# Side-chain requirements of a minibinder against fish profilin

The target was a profilin from Cypriniformes, a member of a family of small actin-binding proteins. Its binding site comprised a largely hydrophobic stretch of β-sheet, the helices near either end of the chain, and several bordering loops. The binder was a 65-residue, three-helix protein whose second helix lay against the sheet.

Target sequence: MNPFPRLLEDCLINTNNVESAAIIVSKTKNITGACNYTDSPEQTQKFLDAFKHLEATRRRGLVFRDQLYVCVRADQHSIYTKREGHGLILVKTSLYLIVATYSEDMYPSICVEAVEKLGK

Starting binder sequence: DEEIRRFRRLLRKLRERGYREIVAIVIAIAIIAAAAFPSPEEFEKFLRKVIKFLEELLKYLEENS

This is the structural model for those sequences.
């Protein structure tokens, strides 16, 4: 049983704060769960390459669907970008890449650091 | 706060049972919510939903092991 599509839909998309999201197998680039998200393996590879070249990503940002997103921050686990009231967040695990888009300016809650510490 | 502590405990239980990648994905989704949601109140609503999801998952795993 694959619980990830339900997790994305129930906990993230149905809050109306996130427009689209996907869980992608990093090795194969197959989408194993998605809501409102379609993309190509080529776009997924660009995301994976962004994690391989963090300094370039911080300086040049990231192109998504032919639009330049400015990097807010990036490290080996997450890349946060924005463009004109739109956000694109990438989070990488050992096996997966999680992608999310949302409208509105990015408002990191006071909980972001606390949540990131759970991953260490 | 109590909800963050409960969330941590559930993640620890899953990690101890060997479900490390599920834990990593749940943390990734929480990071997205913490960054994308407009207020701590909206993040707490998310957190309550995720806690319910994790409790149901652990119950399912215990019943099917």
């Amino acid at each position: 049983m694959n619980p990830f599509p339900r997790l994305l839909e129930d906990c993230l998309i149905n809050t109306n704060n996130v427009e689209s999201a996907a869980i992608i197998v990093s090795k194969t680039k197959n989408i194993t769960g998605a809501c409102n998200y379609t993309d190509s393996p080529e776009q997924t590879q660009k995301f994976l390459d962004a994690f391989k070249h963090l300094e370039a990503t911080r300086r040049r940002g990231l192109v998504f669907r032919d639009q330049l997103y400015v990097c807010v921050r990036a490290d080996q686990h997450s890349i946060y970008t924005k463009r004109e009231g739109h956000g694109l967040i990438l989070v990488k695990t050992s096996l997966y890449l999680i992608v999310a888009t949302y409208s509105e300016d990015m408002y990191p809650s006071i909980c972001v650091e606390a949540v990131e510490k759970l991953g260490k | 706060d109590e909800e963050i502590r409960r969330f941590r405990r559930l993640l620890r239980k899953l990690r101890e049972r060997g479900y490390r990648e599920i834990v990593a994905i749940v943390i990734a989704i929480a990071i997205i919510a913490a960054a994308a949601f407009p207020s701590p109140e909206e993040f707490e609503k998310f957190l309550r939903k995720v806690i319910k999801f994790l409790e149901e998952l652990l119950k399912y795993l215990e019943e099917n092991s």

All structures were computed, and each effect described here reflects a model's assessment of the predicted interface rather than a measurement. Every mutation was made in the binder and judged against the parent sequence, meaning the best design at that point.

## 1. Phe53→Trp

Phe53→Trp left predicted affinity about the same. In the third helix, tryptophan kept phenylalanine's packing against target Pro3 and Leu7 and added a hydrogen bond to the Pro3 backbone. Losses elsewhere, including the hydrogen bonds between binder Ala34 and target Ser109, may have offset this gain.

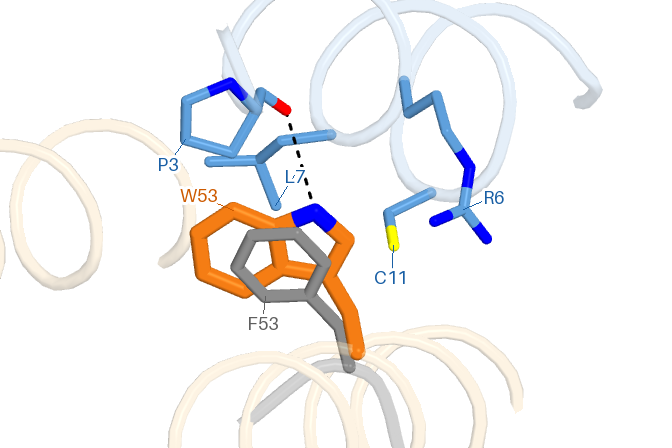
Phe53→Trp, with the old side chain in gray, the new one in orange, and target Pro3, Arg6, Leu7 and Cys11 in blue. Here and below, any dashes link polar atoms that lie close in one sampled model; the text follows the consensus of the predictions, so the two can differ.

## 2. Ile32→Leu

The predicted effect of Ile32→Leu was neutral. From the second helix, both isomers contacted target Leu12, Ile89, Val91, Ile98 and Ala100, suggesting that this hydrophobic patch accepted either shape. The Leu32 backbone gained a hydrogen bond to target Tyr102, while binder Ala34 lost its bonds to target Ser109.

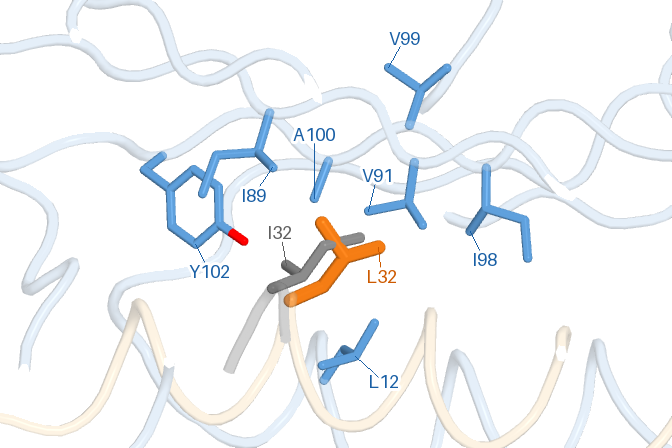
Ile32→Leu among target Leu12, Ile89, Val91, Ile98, Ala100 and Tyr102.

## 3. Ala28→Ile and Ile32→Leu

Combining Ala28→Ile with Ile32→Leu made predicted affinity fall sharply, and the binder could no longer be placed reliably. Binder Ala28 had faced target Val91 and Ile98, one turn from position 32. Since Leu32 alone was tolerated, the larger residue at 28 probably crowded the sheet, alone or together with the leucine.

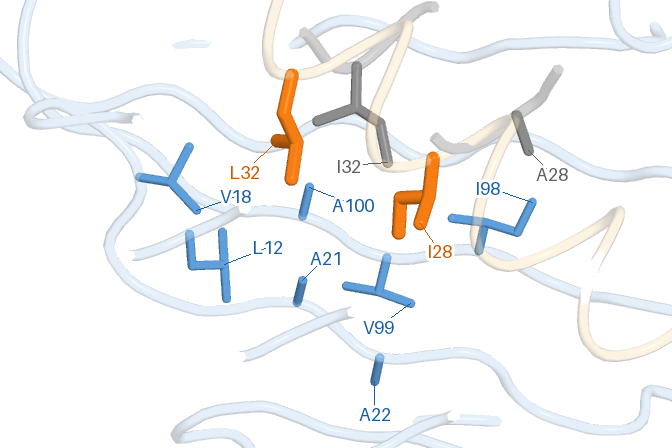
Ala28→Ile and Ile32→Leu, shown with target Leu12, Val18, Ile98 and Ala100.

## 4. Arg8→Glu and Glu63→Ala

Arg8→Glu with Glu63→Ala made little difference to predicted binding. Position 8, in the first helix, touched target Leu118 with either charge, and position 63, in the third, had no persistent partner before or after. Binder Glu21 lost its hydrogen bonds to target Thr93 and Leu95 without evident cost.

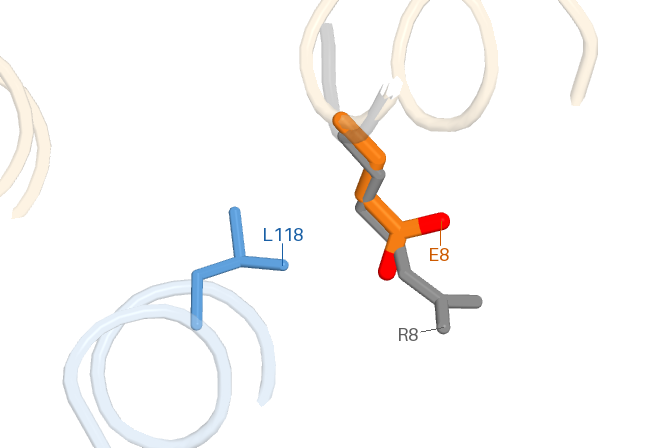
Arg8→Glu beside target Leu118.

## 5. Arg8→Met and Ala36→Tyr

The variant carrying Arg8→Met and Ala36→Tyr was expected to be a much weaker binder. Its position on the target was uncertain. In the parent sequence, Arg8 touched target Leu118, and Ala36 ended the second helix against target Tyr102. A tyrosine ring may have been too bulky there, although neither mutation was tested alone.

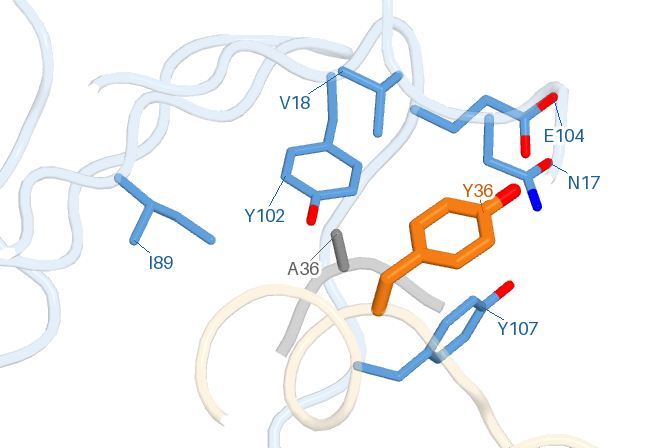
Ala36→Tyr with target Asn17, Val18, Ile89 and Tyr102.

## 6. Glu21→Leu

Glu21→Leu was predicted to diminish binding. Early in the second helix, the glutamate had hydrogen-bonded to target Thr93, Ser94 and the Leu95 backbone. A leucine side chain cannot form such bonds, and the lack of a dependable binding pose suggested that polar contact with this loop helped to locate the binder.

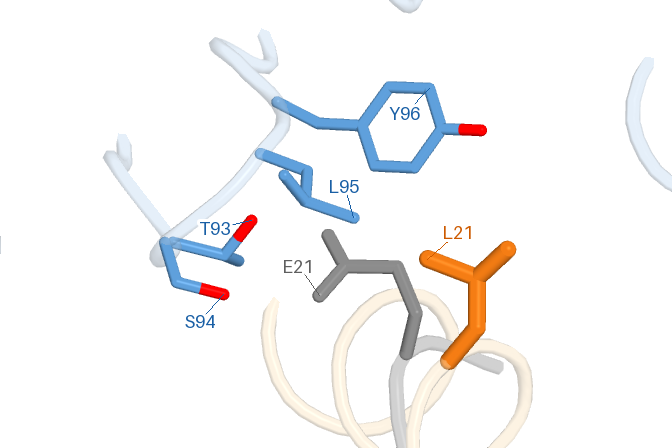
Glu21→Leu with target Thr93, Ser94, Leu95 and Tyr96.

## 7. Phe7→His and Glu21→Gln

Predicted affinity decreased greatly with Phe7→His and Glu21→Gln, and no well-defined complex emerged. Histidine put a more polar ring where binder Phe7 had met target Leu118, while glutamine removed the charge facing the target's Thr93–Leu95 loop. Either change, or both, could have been responsible.

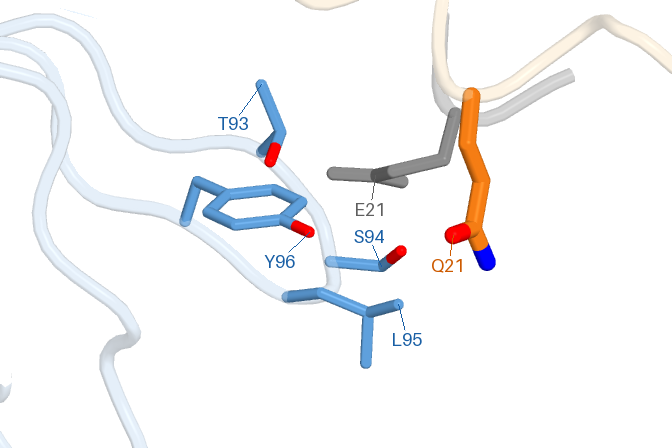
Glu21→Gln, with the variant laid onto the earlier design's pose, beside target Thr93, Ser94, Leu95 and Tyr96.

## 8. Glu21→His and Ile32→Leu

Glu21→His with Ile32→Leu had a strongly negative predicted effect, again leaving the pose unresolved. Leu32 alone had preserved packing on the sheet, so the likelier cause was histidine's inability to reproduce glutamate's bonds to the target loop. The starting design was still the parent sequence.

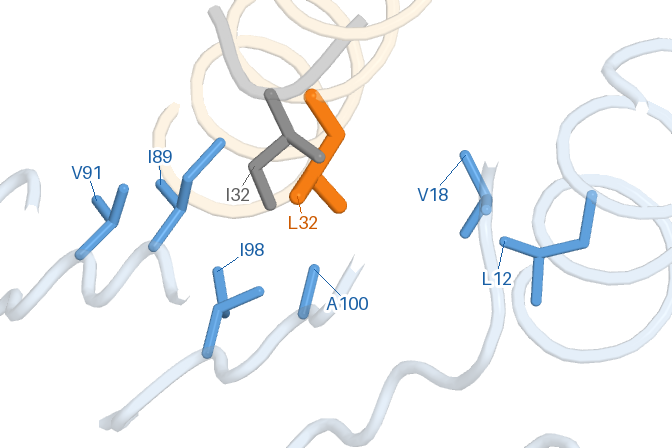
Ile32→Leu with target Leu12, Val18, Ile89, Val91, Ile98 and Ala100.

## 9. Ile31→Val

Predicted affinity held steady after Ile31→Val. The shorter second-helix side chain still met target Val115 and Glu116 but no longer reached target Tyr80. That contact appeared dispensable, but with no improvement the mutation was not kept.

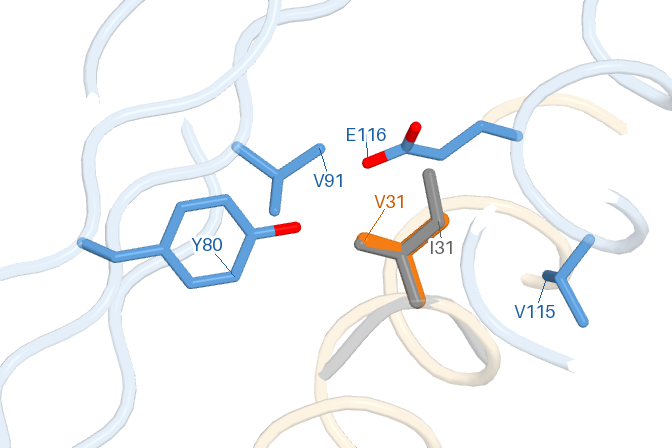
Ile31→Val near target Tyr80, Val91, Val115 and Glu116.

## 10. Ala24→Glu

Ala24→Glu was predicted to boost binding and entered the parent sequence. Alanine had simply rested against target Thr93; glutamate kept this contact and hydrogen-bonded to both the side chain and the backbone of target Ser94. Binder Glu21, one turn earlier, gave up its bonds to the loop, suggesting that position 24 was a better place from which to offer a carboxylate. Binder Glu42 also gained a hydrogen bond to target Asn17.

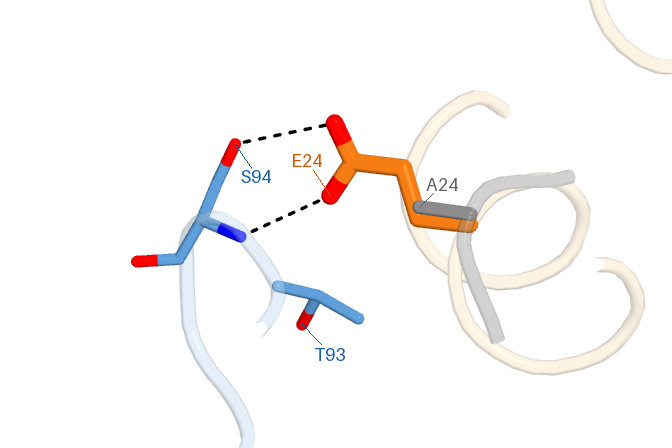
Ala24→Glu beside target Thr93 and Ser94.

## 11. Ala35→Val and Lys49→Arg

With Ala35→Val and Lys49→Arg, predicted affinity rose, and both were carried forward. Valine extended the second helix's packing from target Tyr80 to Ile89. In the third helix, lysine had only grazed the target, whereas arginine hydrogen-bonded to the backbone of target Asp10 and lay against Cys11 and Thr15. Both plausibly improved the fit, but their contributions were not separated.

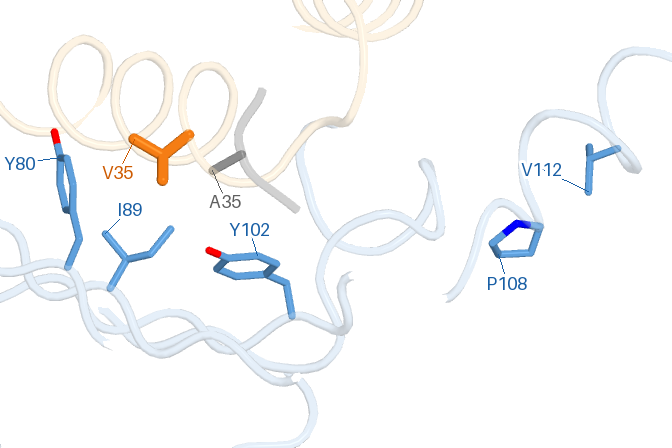
Ala35→Val with target Tyr80, Ile89, Tyr102, Pro108 and Val112.

## 12. Ile29→Val and Glu56→Arg

Ile29→Val with Glu56→Arg gave what was expected to be a stronger binder, which became the parent sequence. Valine retained the contacts with target Leu7 and Leu12, and nearby binder Ile31 now reached target Val91. In the third helix, however, Arg56 replaced a salt bridge to target Arg6 with a normally unfavorable pairing of positive charges. The contacts did not clearly explain the gain.

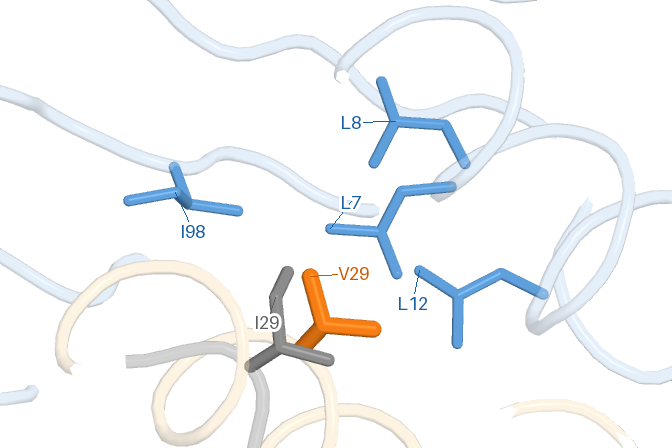
Ile29→Val near target Leu7, Leu8, Leu12 and Ile98.

## 13. Pro38→Leu

Pro38→Leu caused a steep fall in predicted affinity. Proline, in the loop after the second helix, had only brushed target Asn17, whereas leucine met target Tyr107. Meanwhile, binder Ile31, Phe37 and Glu42 lost contacts with target Val91, Leu12 and Asn17, respectively. Proline's rigid backbone may have held the surrounding residues in place.

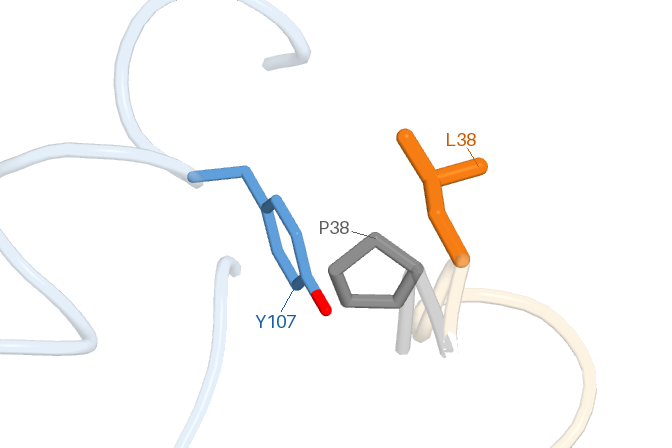
Pro38→Leu beside target Tyr107, with the old binder laid onto the new pose.

## 14. Ile25→Ala

The predicted effect of Ile25→Ala was positive, and the mutation was retained. Isoleucine had touched target Phe4, Ile23 and Tyr96; alanine kept only Phe4, while neighboring binder Val26 gained contact with target Leu7. Removing bulk may have let the second helix settle more comfortably into the site.

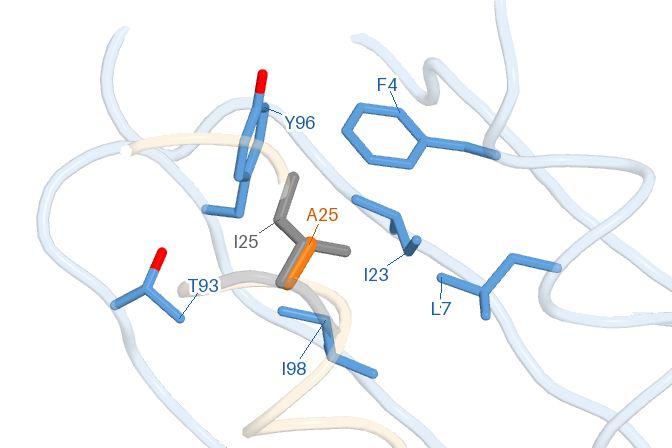
Ile25→Ala with target Phe4, Leu7, Ile23 and Tyr96.

## 15. Tyr60→Glu and Glu62→Arg

Tyr60→Glu with Glu62→Arg left predicted binding essentially unchanged, so neither was kept. Late in the third helix, Glu60 preserved tyrosine's contact with target Met1 and added a salt bridge to target Arg6, while position 62 remained without a steady partner. Salt bridges at an interface's edge often contribute little because water competes for the charges.

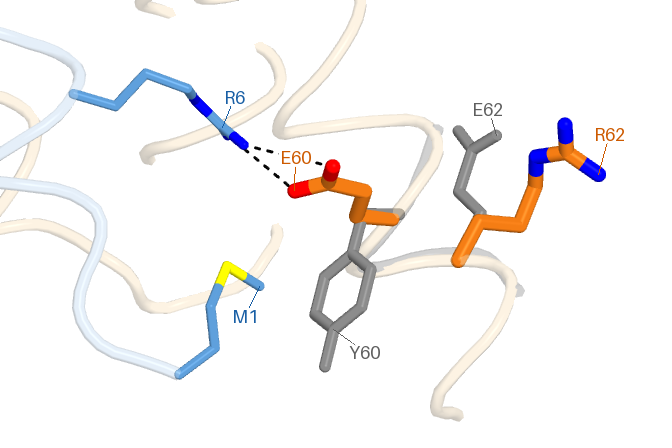
Tyr60→Glu and Glu62→Arg with target Met1 and Arg6.

## 16. Phe7→Leu

Predicted affinity decreased with Phe7→Leu. Both first-helix side chains contacted target Leu118, and binder Ala30 and Ala34 even gained packing on the target's C-terminal helix. The contacts therefore did not account for the loss, although the aromatic ring may have filled this space better.

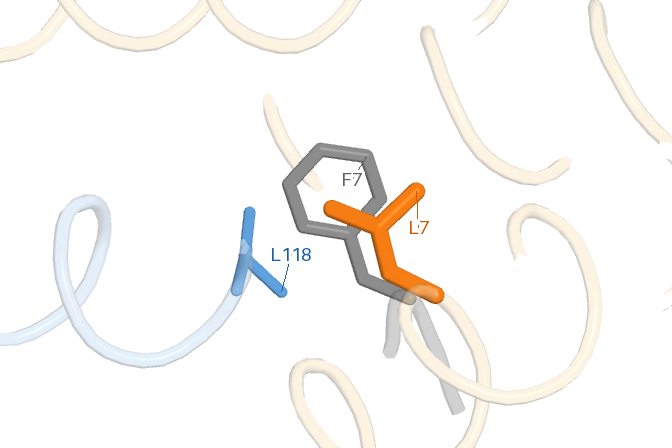
Phe7→Leu beside target Leu118.

## 17. Ala36→Val

Ala36→Val was expected to yield a weaker binder. Valine reached target Asn17 and Val18 as well as Tyr102, but binder Ile31 lost contact with target Val91, and binder Ile32 with target Ile89. Extra bulk probably displaced the helix from the sheet, a reading consistent with the earlier variant containing Tyr36.

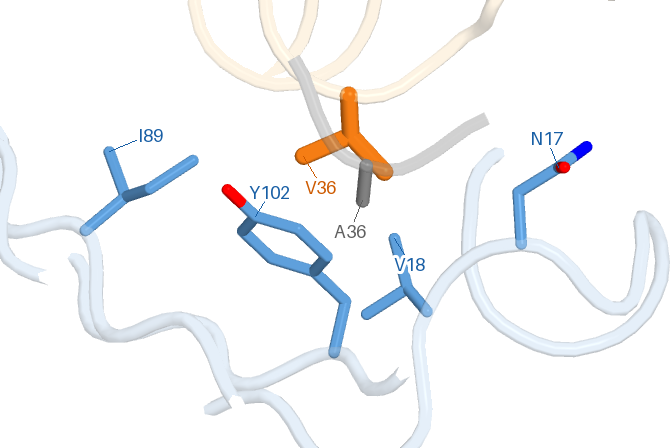
Ala36→Val among target Asn17, Val18, Ile89 and Tyr102.

## 18. Ala36→Val and Ser39→Gly

Together, Ala36→Val and Ser39→Gly were predicted to diminish binding severely. Valine made the same contacts as in the preceding trial, but the backbone hydrogen bond from binder position 39 to target Ser109 disappeared. Binder Phe37, Glu42 and Arg49 also lost contacts. As the decline exceeded that for valine alone, glycine probably added to it, perhaps by loosening the loop.

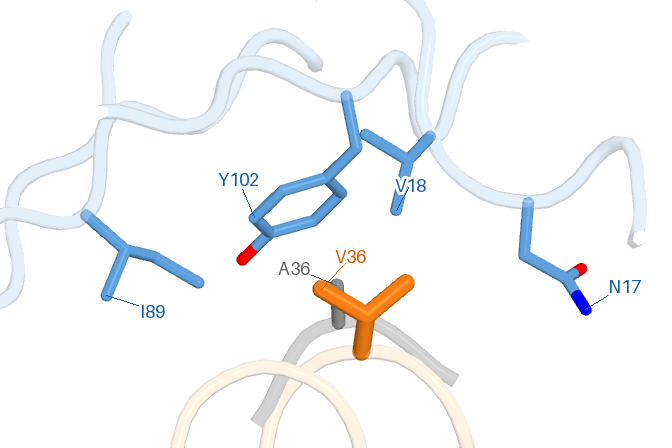
Ala36→Val in the double mutant, with target Asn17, Val18, Ile89 and Tyr102.

## 19. Leu57→Tyr

Leu57→Tyr had no appreciable predicted effect and was not adopted. Either third-helix side chain rested against target Pro3, and the added hydroxyl found no partner on the target. A new contact between binder Ala34 and target Val112 brought no evident benefit.

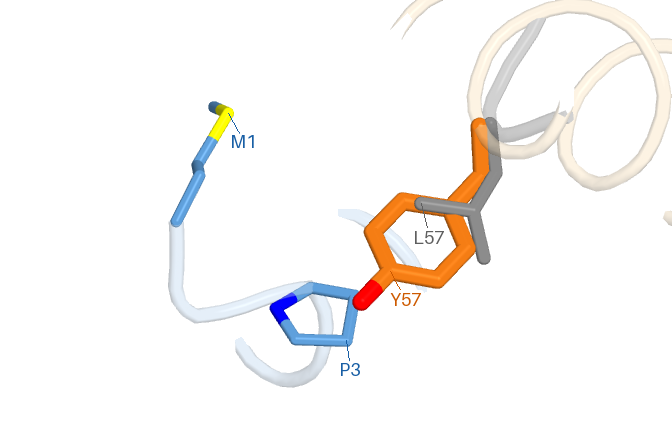
Leu57→Tyr near target Met1 and Pro3.

## The resulting design and the target's preferences

The best design was that of trial 14, which carried Ala24→Glu, Ile25→Ala, Ile29→Val, Ala35→Val, Lys49→Arg and Glu56→Arg. Its interface was modelled with confidence, and its predicted affinity was far above that of the starting design.

Final binder sequence: DEEIRRFRRLLRKLRERGYREIVEAVIAVAIIAAVAFPSPEEFEKFLRRVIKFLERLLKYLEENS

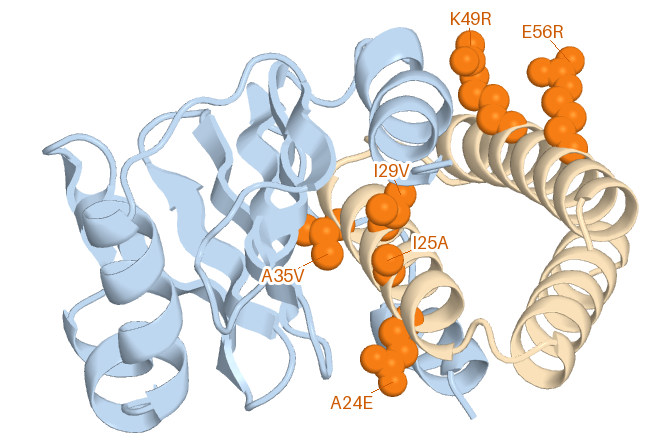
The whole final complex, with the target in pale blue, the binder in pale orange, and side chains that differ from the start as orange spheres.

The predictions favored a hydrophobic second helix with closely matched side-chain sizes. Aliphatic residues at binder positions 29, 31, 32 and 35 covered the target's sheet and flanking helices, with some latitude at 31 and 32. Alanine was preferred at 25, 36 and probably 28.

Around this core, they favored phenylalanine at binder position 7 against target Leu118, and glutamates at 21 and 24 facing the target's Thr93–Leu95 loop, with Glu24 supplying the final hydrogen bonds. Binder Pro38 and probably Ser39 suited the connecting loop. Binder Arg49 fitted against the target's N-terminal helix, although it, like Val29, Val35 and Arg56, was tested only as part of a pair. Binder positions 53, 57 and 60 tolerated the substitutions tried.

The predictions argued against added bulk at the alanine positions, replacing Pro38, and leaving the target's Thr93–Leu95 loop without a carboxylate partner. They did not reliably reward extra contacts, especially those gained at the expense of the central helix's packing.